User: The target is a glutaredoxin domain-containing protein from the Asgard group.

Target sequence: MKFEDIKIPGEIVNIDGEKQTNDIFVLALSTCQWCNKGKKWLQENSYKYRYIDVDKVPFDDKREFKRAVSKFFNTMVRYPFLIVDGDKFYAGFNIDNWKEMFLE

Starting minibinder sequence: NKEEEIEELIDIYEDIFDLLQAKGDDKRYMRLYQKLSAKEEKIISAIKDGKDKAKFKQLFNRVLAAYKADDDDALEKAIDALLKFAKSQ

Backbone model:
Amino acid sequence: MKFEDIKIPGEIVNIDGEKQTNDIFVLALSTCQWCNKGKKWLQENSYKYRYIDVDKVPFDDKREFKRAVSKFFNTMVRYPFLIVDGDKFYAGFNIDNWKEMFLE
Amino acid sequence: NKEEEIEELIDIYEDIFDLLQAKGDDKRYMRLYQKLSAKEEKIISAIKDGKDKAKFKQLFNRVLAAYKADDDDALEKAIDALLKFAKSQ
């Protein structure tokens, strides 16, 4: 099973950036403080990334998506949830751990 | 069946974290998130062992009801009751 096989239940927002080595996908809540800090940090460092605010999708779709992501990575989803190249993850926002996930 | 009940309880537990994080800058909600997170291993283990699933469901539903009612004092009391029960496990 590939991460790309998981149905994304809502609108993906694409943010352009000069640093495009990795596919950076952030699962977020639109009002989550740490999510917004993570998005701001990516933007300030010129990373291309995409995100979904899962609080904007129907509740049952969010729950099914969260369960699928949790099974795929064998972990509980906590926001922000960073997914890199569809095969690496970090639950939460930590600059050093996020930087370790990215290839230069 | 029992596996399905455990799965449902874990889903509700996860929903509670989503609700607390959705309040963004609210210091009370973030404090409650951190308190609940500190007990996560015990709560998940107790749910999977299946000894008091009905009590966890009652406590989780109390948290959800307080959130739905937009009653922050009731929400904190409900989370504190859940944490107190988890401590006794």

All structures and binding outcomes here are computed, and none is measured in an assay.

In the binder's first helix, Asp18 forms salt bridges with target Lys62 and Lys66. How would binding shift with p.Asp18Ser?

Expert: It would probably weaken sharply, so the starting design remains the baseline. The variant has no reliable docked structure. Serine is short and neutral, and likely cannot replace a carboxylate held between lysines.

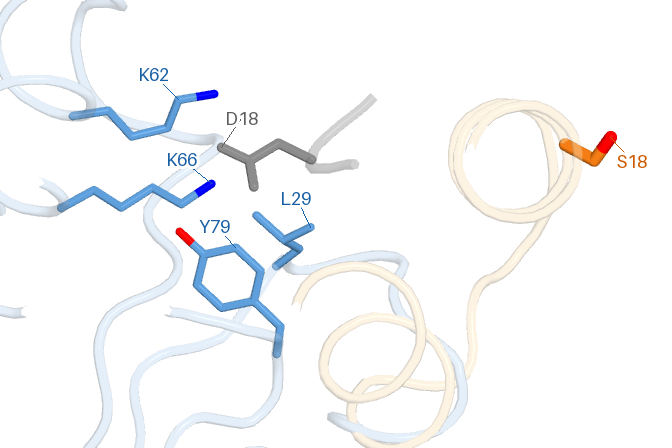
The p.Asp18Ser variant is overlaid on the earlier pose near target Lys62, Lys66 and Tyr79, with the old side chain gray, the new one orange and target residues blue. Throughout, dashed lines are the polar contacts of just the one model drawn; the text goes by what most predictions agree on, which may be fewer bonds.

User: In the same helix, Glu7 pairs with target Arg67, and the Ala22 backbone hydrogen-bonds to target Thr31. Summarise the binding consequence of p.Glu7Gln with p.Ala22Met.

Expert: Greatly reduced predicted binding, with no convincing placement on the target. The baseline stays. Glutamine removes a charge and methionine may crowd the Thr31 loop, but their effects cannot be separated.

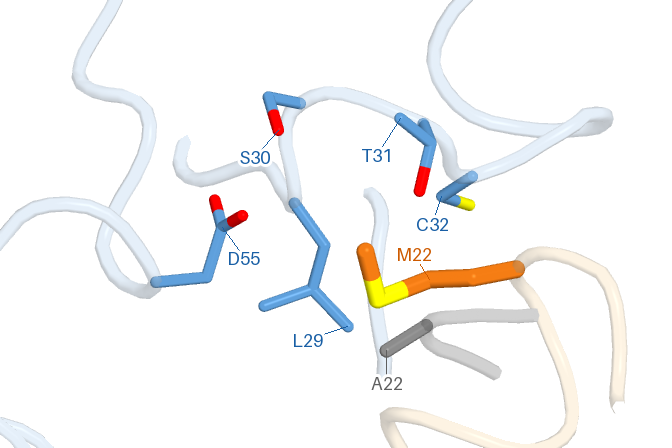
The p.Ala22Met site is shown with target Leu29, Ser30 and Thr31.

User: Leu83, in the binder's fourth helix, has no lasting target contact. Does p.Leu83Ile strengthen binding?

Expert: No, predicted binding stays about the same, and the mutation is not kept. Isoleucine also stays off the target, so this conservative swap probably leaves the interface undisturbed.

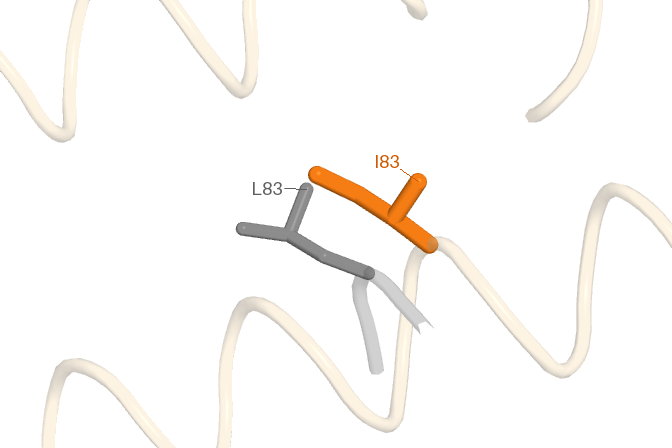
The p.Leu83Ile site is shown, with no target residue near enough to draw.

User: In the binder's second helix, Met30 grazes target Trp34, and Glu40 forms a salt bridge with target Arg78. Does p.Met30Leu with p.Glu40Lys weaken or strengthen binding?

Expert: It is predicted to weaken it greatly, and both are dropped. The binding geometry becomes uncertain. Lysine would put a positive charge beside Arg78, a plausible cause, though Leu30 may contribute.

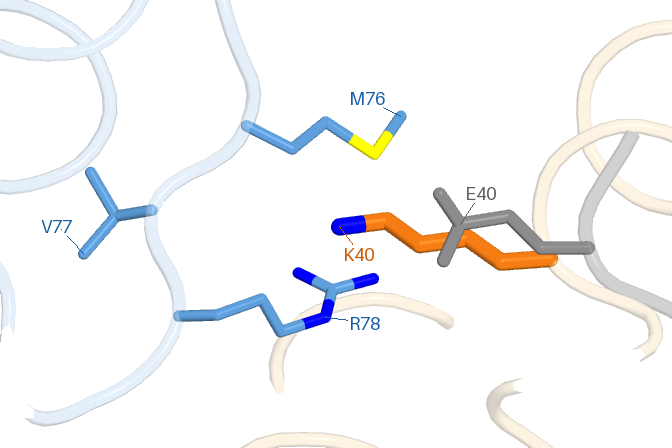
The p.Glu40Lys site is overlaid on the earlier pose near target Met76 and Arg78.

User: Binder Asp11, in the first helix, lies against target Arg63 and pairs with Arg67, while Ala22 bonds to target Thr31. Is the variant with p.Asp11Glu and p.Ala22Val going to bind worse?

Expert: Yes, the prediction is plainly worse, so the baseline holds. No dependable pose emerges. Glutamate keeps the charge but lengthens the reach, and branched valine suits a helix less than alanine does. Either could be responsible.

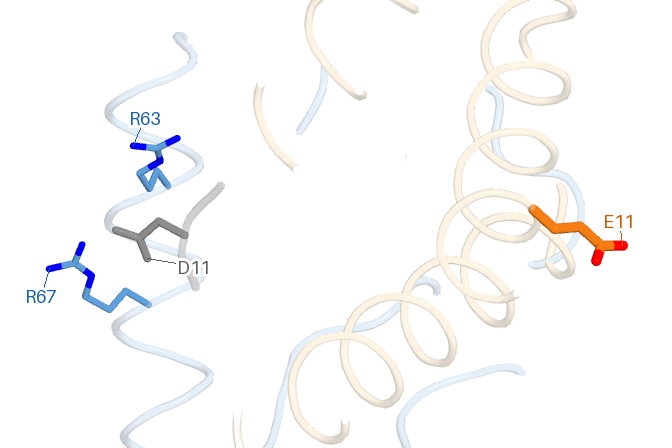
The p.Asp11Glu site is overlaid on the earlier pose beside target Arg63 and Arg67.

User: Gly24, in the loop after the binder's first helix, only brushes target Thr31 and Gln33. How would binding shift with p.Gly24Asn?

Expert: It would probably not shift, and the baseline is unchanged. Asn24 rests against target Cys32, Gln33 and Trp34 and hydrogen-bonds to the Gln33 backbone. These new contacts bring no clear gain, perhaps because they are offset by losing glycine's flexibility.

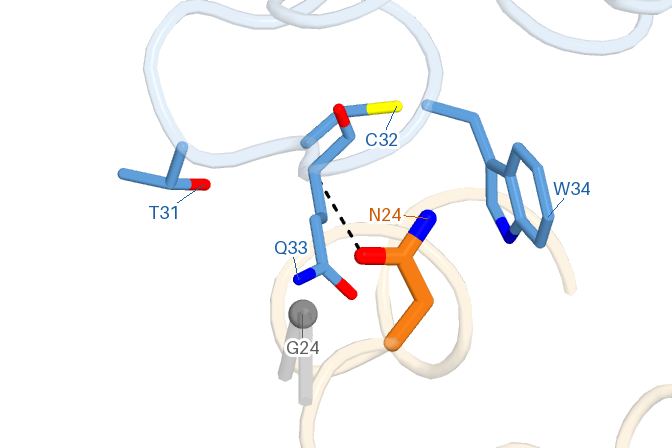
The p.Gly24Asn site is shown with target Cys32, Gln33 and Trp34, with the old binder overlaid on the new pose.

User: Binder Ala22 meets target Thr31, and Ile44, in the second helix, sits against target Met76. Summarise the consequence of p.Ala22Tyr with p.Ile44Phe.

Expert: Much reduced predicted binding, without a trustworthy pose, so neither is kept. Both add aromatic bulk where there may be little room. Every larger residue at position 22 so far accompanies a loss, but always alongside another mutation.

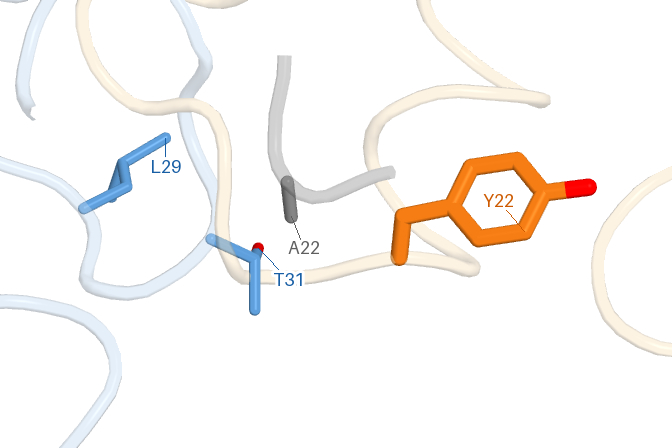
The p.Ala22Tyr site is overlaid on the earlier pose near target Leu29 and Thr31.

User: Binder Met30 makes only glancing contact with target Trp34. Does p.Met30Glu strengthen binding?

Expert: Yes, it plainly strengthens predicted binding, and this variant becomes the baseline. Glu30 hydrogen-bonds to target Gln33. A carboxylate probably suits this patch because it accepts hydrogen bonds far better than methionine does.

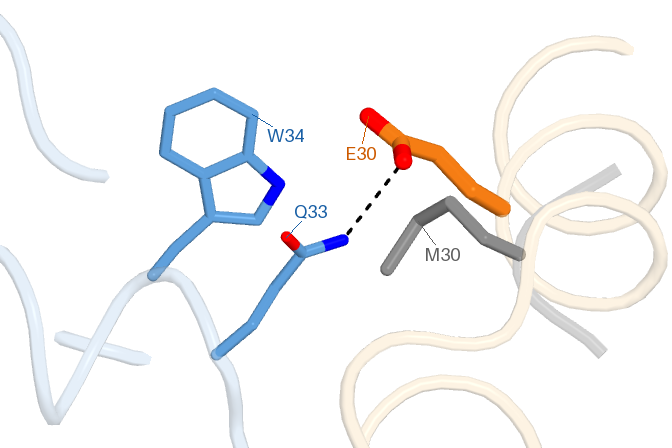
The p.Met30Glu site is shown with target Gln33 and Trp34.

User: In the binder's first helix, Ile10 has no consistent target contact, while Asp18 pairs with target Lys62 and Lys66. Does p.Ile10Met with p.Asp18Tyr weaken or strengthen binding?

Expert: It weakens predicted binding severely, and both are discarded. The binder finds no settled placement. Tyrosine, like serine earlier, removes the charge at position 18, which is the likelier cause, although Met10 is not tested alone.

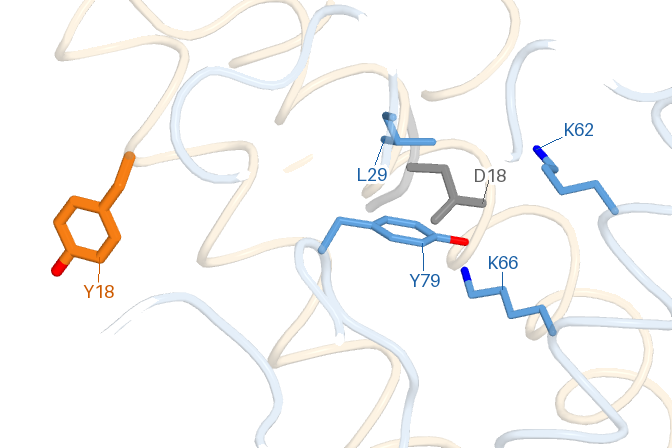
The p.Asp18Tyr site is overlaid on the earlier pose near target Lys62, Lys66 and Tyr79.

User: Tyr33, in the binder's second helix, leans on target Arg78. Is the p.Tyr33Phe variant going to bind worse, or better?

Expert: Far worse, by prediction, so Tyr33 stays. No reliable complex is modelled. Only the hydroxyl is removed, which suggests it matters, but the contact with Arg78 does not explain so large a loss.

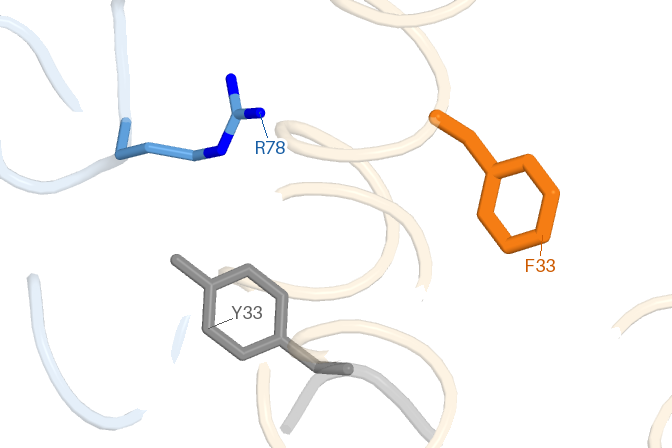
The p.Tyr33Phe variant is overlaid on the earlier pose beside target Arg78.

User: In this baseline, Glu14 in the first helix forms salt bridges with target Lys66 and Arg78, lies against Lys66 and Met76, and bonds to Lys66 through its backbone. Binder Gly24 shares a backbone hydrogen bond with target Thr31. How would binding shift with p.Glu14Ser and p.Gly24Asn?

Expert: It would probably strengthen greatly, and both enter the baseline. Ser14 hydrogen-bonds to Lys66, which gains a salt bridge with binder Asp15. Asn24 nestles against target Cys32 and Gln33, hydrogen-bonding with Gln33 through both residues' backbones.

A smaller residue at 14 may let the helix seat better, outweighing the lost salt bridges. Asn24 alone makes little difference on the earlier baseline, which points to Ser14 or the combination, but Ser14 is not tested separately.

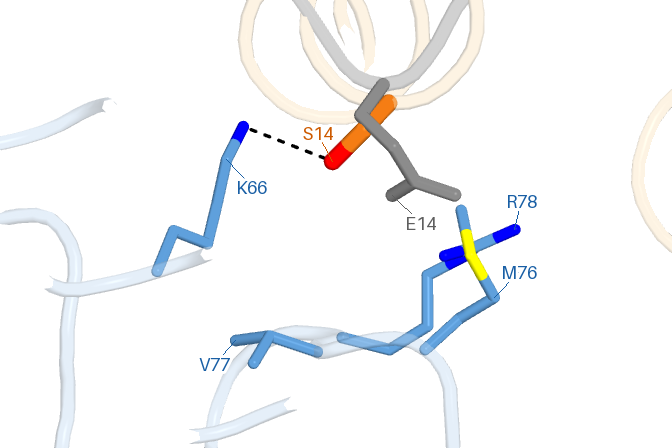
The p.Glu14Ser site is shown with target Lys66, Met76 and Arg78.

User: Binder Glu40 still pairs with target Arg78. Summarise the consequence of p.Glu40Leu.

Expert: Sharply reduced predicted binding, so Glu40 is retained. Leu40 makes no stable target contact. Elsewhere, binder Asp11 loses a salt bridge to Arg63, Phe17 leaves Arg78, and the Asn24 backbone loses its bond to Gln33. Together with the lysine variant, this suggests that an acid here anchors the wider interface.

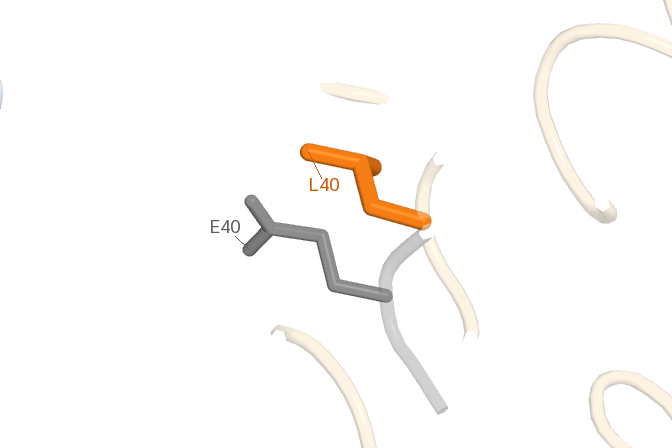
The p.Glu40Leu site is shown with the old binder overlaid on the new pose and no target residue near enough to draw.

User: Phe17, in the binder's first helix, rests on target Arg78, and Asp25, in the following loop, skims target Gln33. Does p.Phe17Met with p.Asp25Arg strengthen binding?

Expert: Yes, predicted binding is plainly stronger, and both join the baseline. Met17 has no persistent target contact, while Arg25 lies along Gln33. The binder's Ser14 backbone now bonds to Lys66, and Asp18 presses against target Tyr79, though the Asp11–Arg63 and Asp15–Lys66 salt bridges go. The helix may settle into a better fit, but neither mutation can be credited alone.

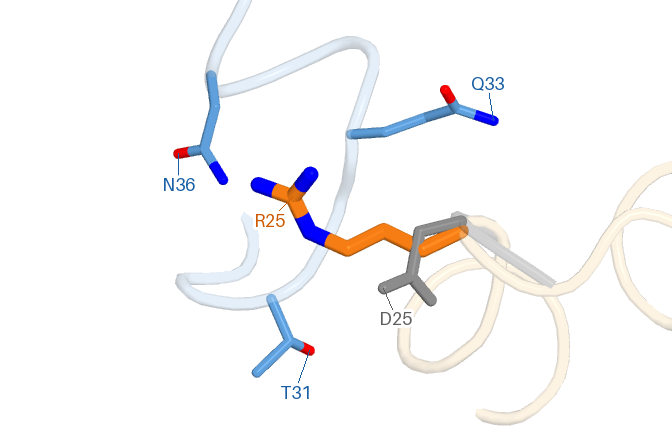
The p.Asp25Arg site is shown with target Thr31, Gln33 and Asn36.

User: Binder Arg25 now lies against target Gln33. Does p.Arg25Ser weaken or strengthen binding?

Expert: Neither; predicted binding is steady, and the baseline keeps Arg25. Serine hardly reaches Gln33, so arginine's contact seems dispensable. The preceding gain may owe more to Met17 or to removing Asp25.

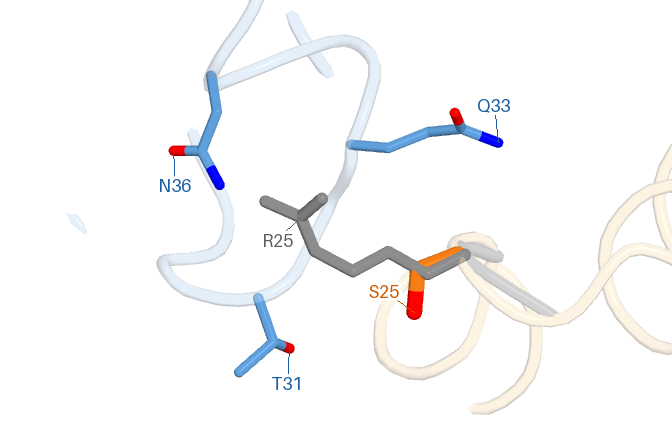
The p.Arg25Ser site is shown with target Thr31, Gln33 and Asn36.

User: Binder Ser14 hydrogen-bonds to target Lys66, and Ser37, in the second helix, to target Arg78. Is the variant with p.Ser14Ile and p.Ser37Gly going to bind worse, or better?

Expert: Much worse in the prediction, with no well-defined pose, so both serines stay. Each mutation removes a hydroxyl. Isoleucine also adds bulk and glycine can loosen a helix, so the cause is unresolved.

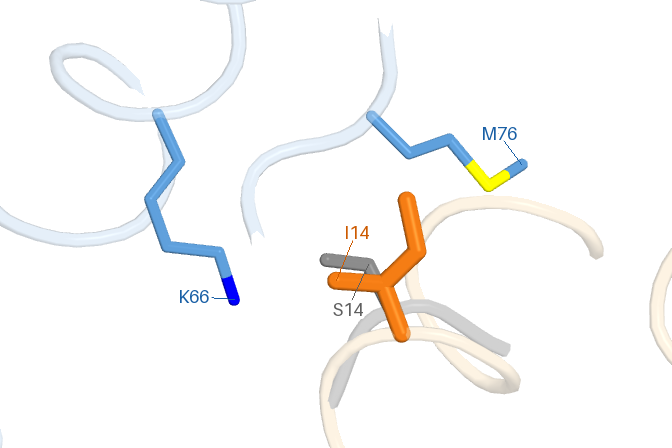
The p.Ser14Ile site is shown with target Lys66 and Met76.

User: Binder Ser37 keeps its hydrogen bond to target Arg78. How would binding shift with p.Ser37Trp alone?

Expert: It would likely weaken greatly, and the mutation is dropped. The docking becomes unreliable. Tryptophan gives up the serine hydroxyl and may be too large to fit beside Arg78.

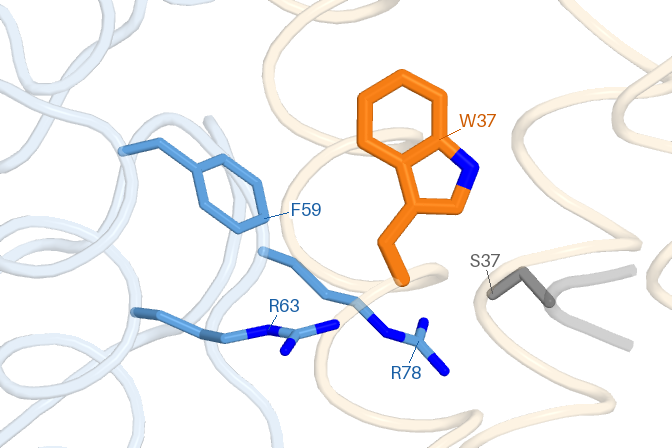
The p.Ser37Trp variant is overlaid on the earlier pose near target Phe59, Arg63 and Arg78.

User: Binder Tyr33 now only grazes target Arg78. Summarise the consequence of p.Tyr33Trp.

Expert: Greatly reduced predicted binding, with no credible pose, so the baseline stands. Neither phenylalanine nor tryptophan substitutes for tyrosine. Its shape and hydroxyl may support the local structure, since so light a contact does not account for the losses.

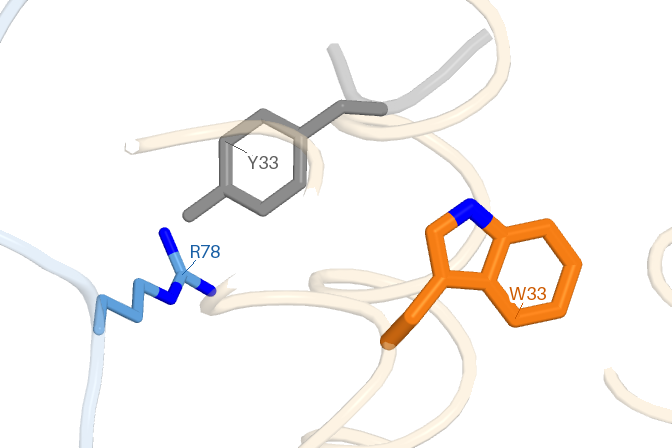
The p.Tyr33Trp variant is overlaid on the earlier pose beside target Arg78.

User: Which design comes out best, and what does this target want from a binder?

Expert: The best carries p.Glu14Ser, p.Phe17Met, p.Gly24Asn, p.Asp25Arg and p.Met30Glu. It is predicted to bind far better than the start, with a confidently modelled interface.

Final sequence: NKEEEIEELIDIYSDIMDLLQAKNRDKRYERLYQKLSAKEEKIISAIKDGKDKAKFKQLFNRVLAAYKADDDDALEKAIDALLKFAKSQ

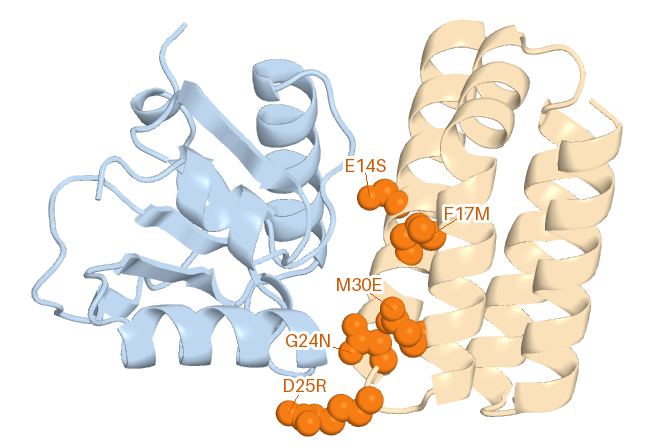
The whole final complex shows the target in pale blue, the binder in pale orange and the side chains that differ from the start as orange spheres.

The predictions favor acids facing the target's basic residues. Binder Asp18, pairing with Lys62 and Lys66, and Glu40, pairing with Arg78, have the clearest support. Binder Glu8 and Asp15 also engage Arg63, and Asp11 engages Arg67. Small polar side chains are favored close by, with Ser14 bonding to Lys66 and Ser37 to Arg78. Binder Tyr13 and Glu40 cover target Met76, while Gln21 bonds to the backbone of target Tyr79.

Around target Thr31 to Trp34, the predictions favor hydrogen-bonding partners: the binder's Ala22 backbone, Asn24 and Glu30, which bonds to Trp34 in the final model. Binder position 25 accepts arginine or serine.

They disfavor removing the charge at binder position 18 or 40, adding bulk at 37, and exchanging Tyr33 for another aromatic. Larger residues at 22 and isoleucine at 14 also look unfavorable, though that evidence comes only from paired mutations.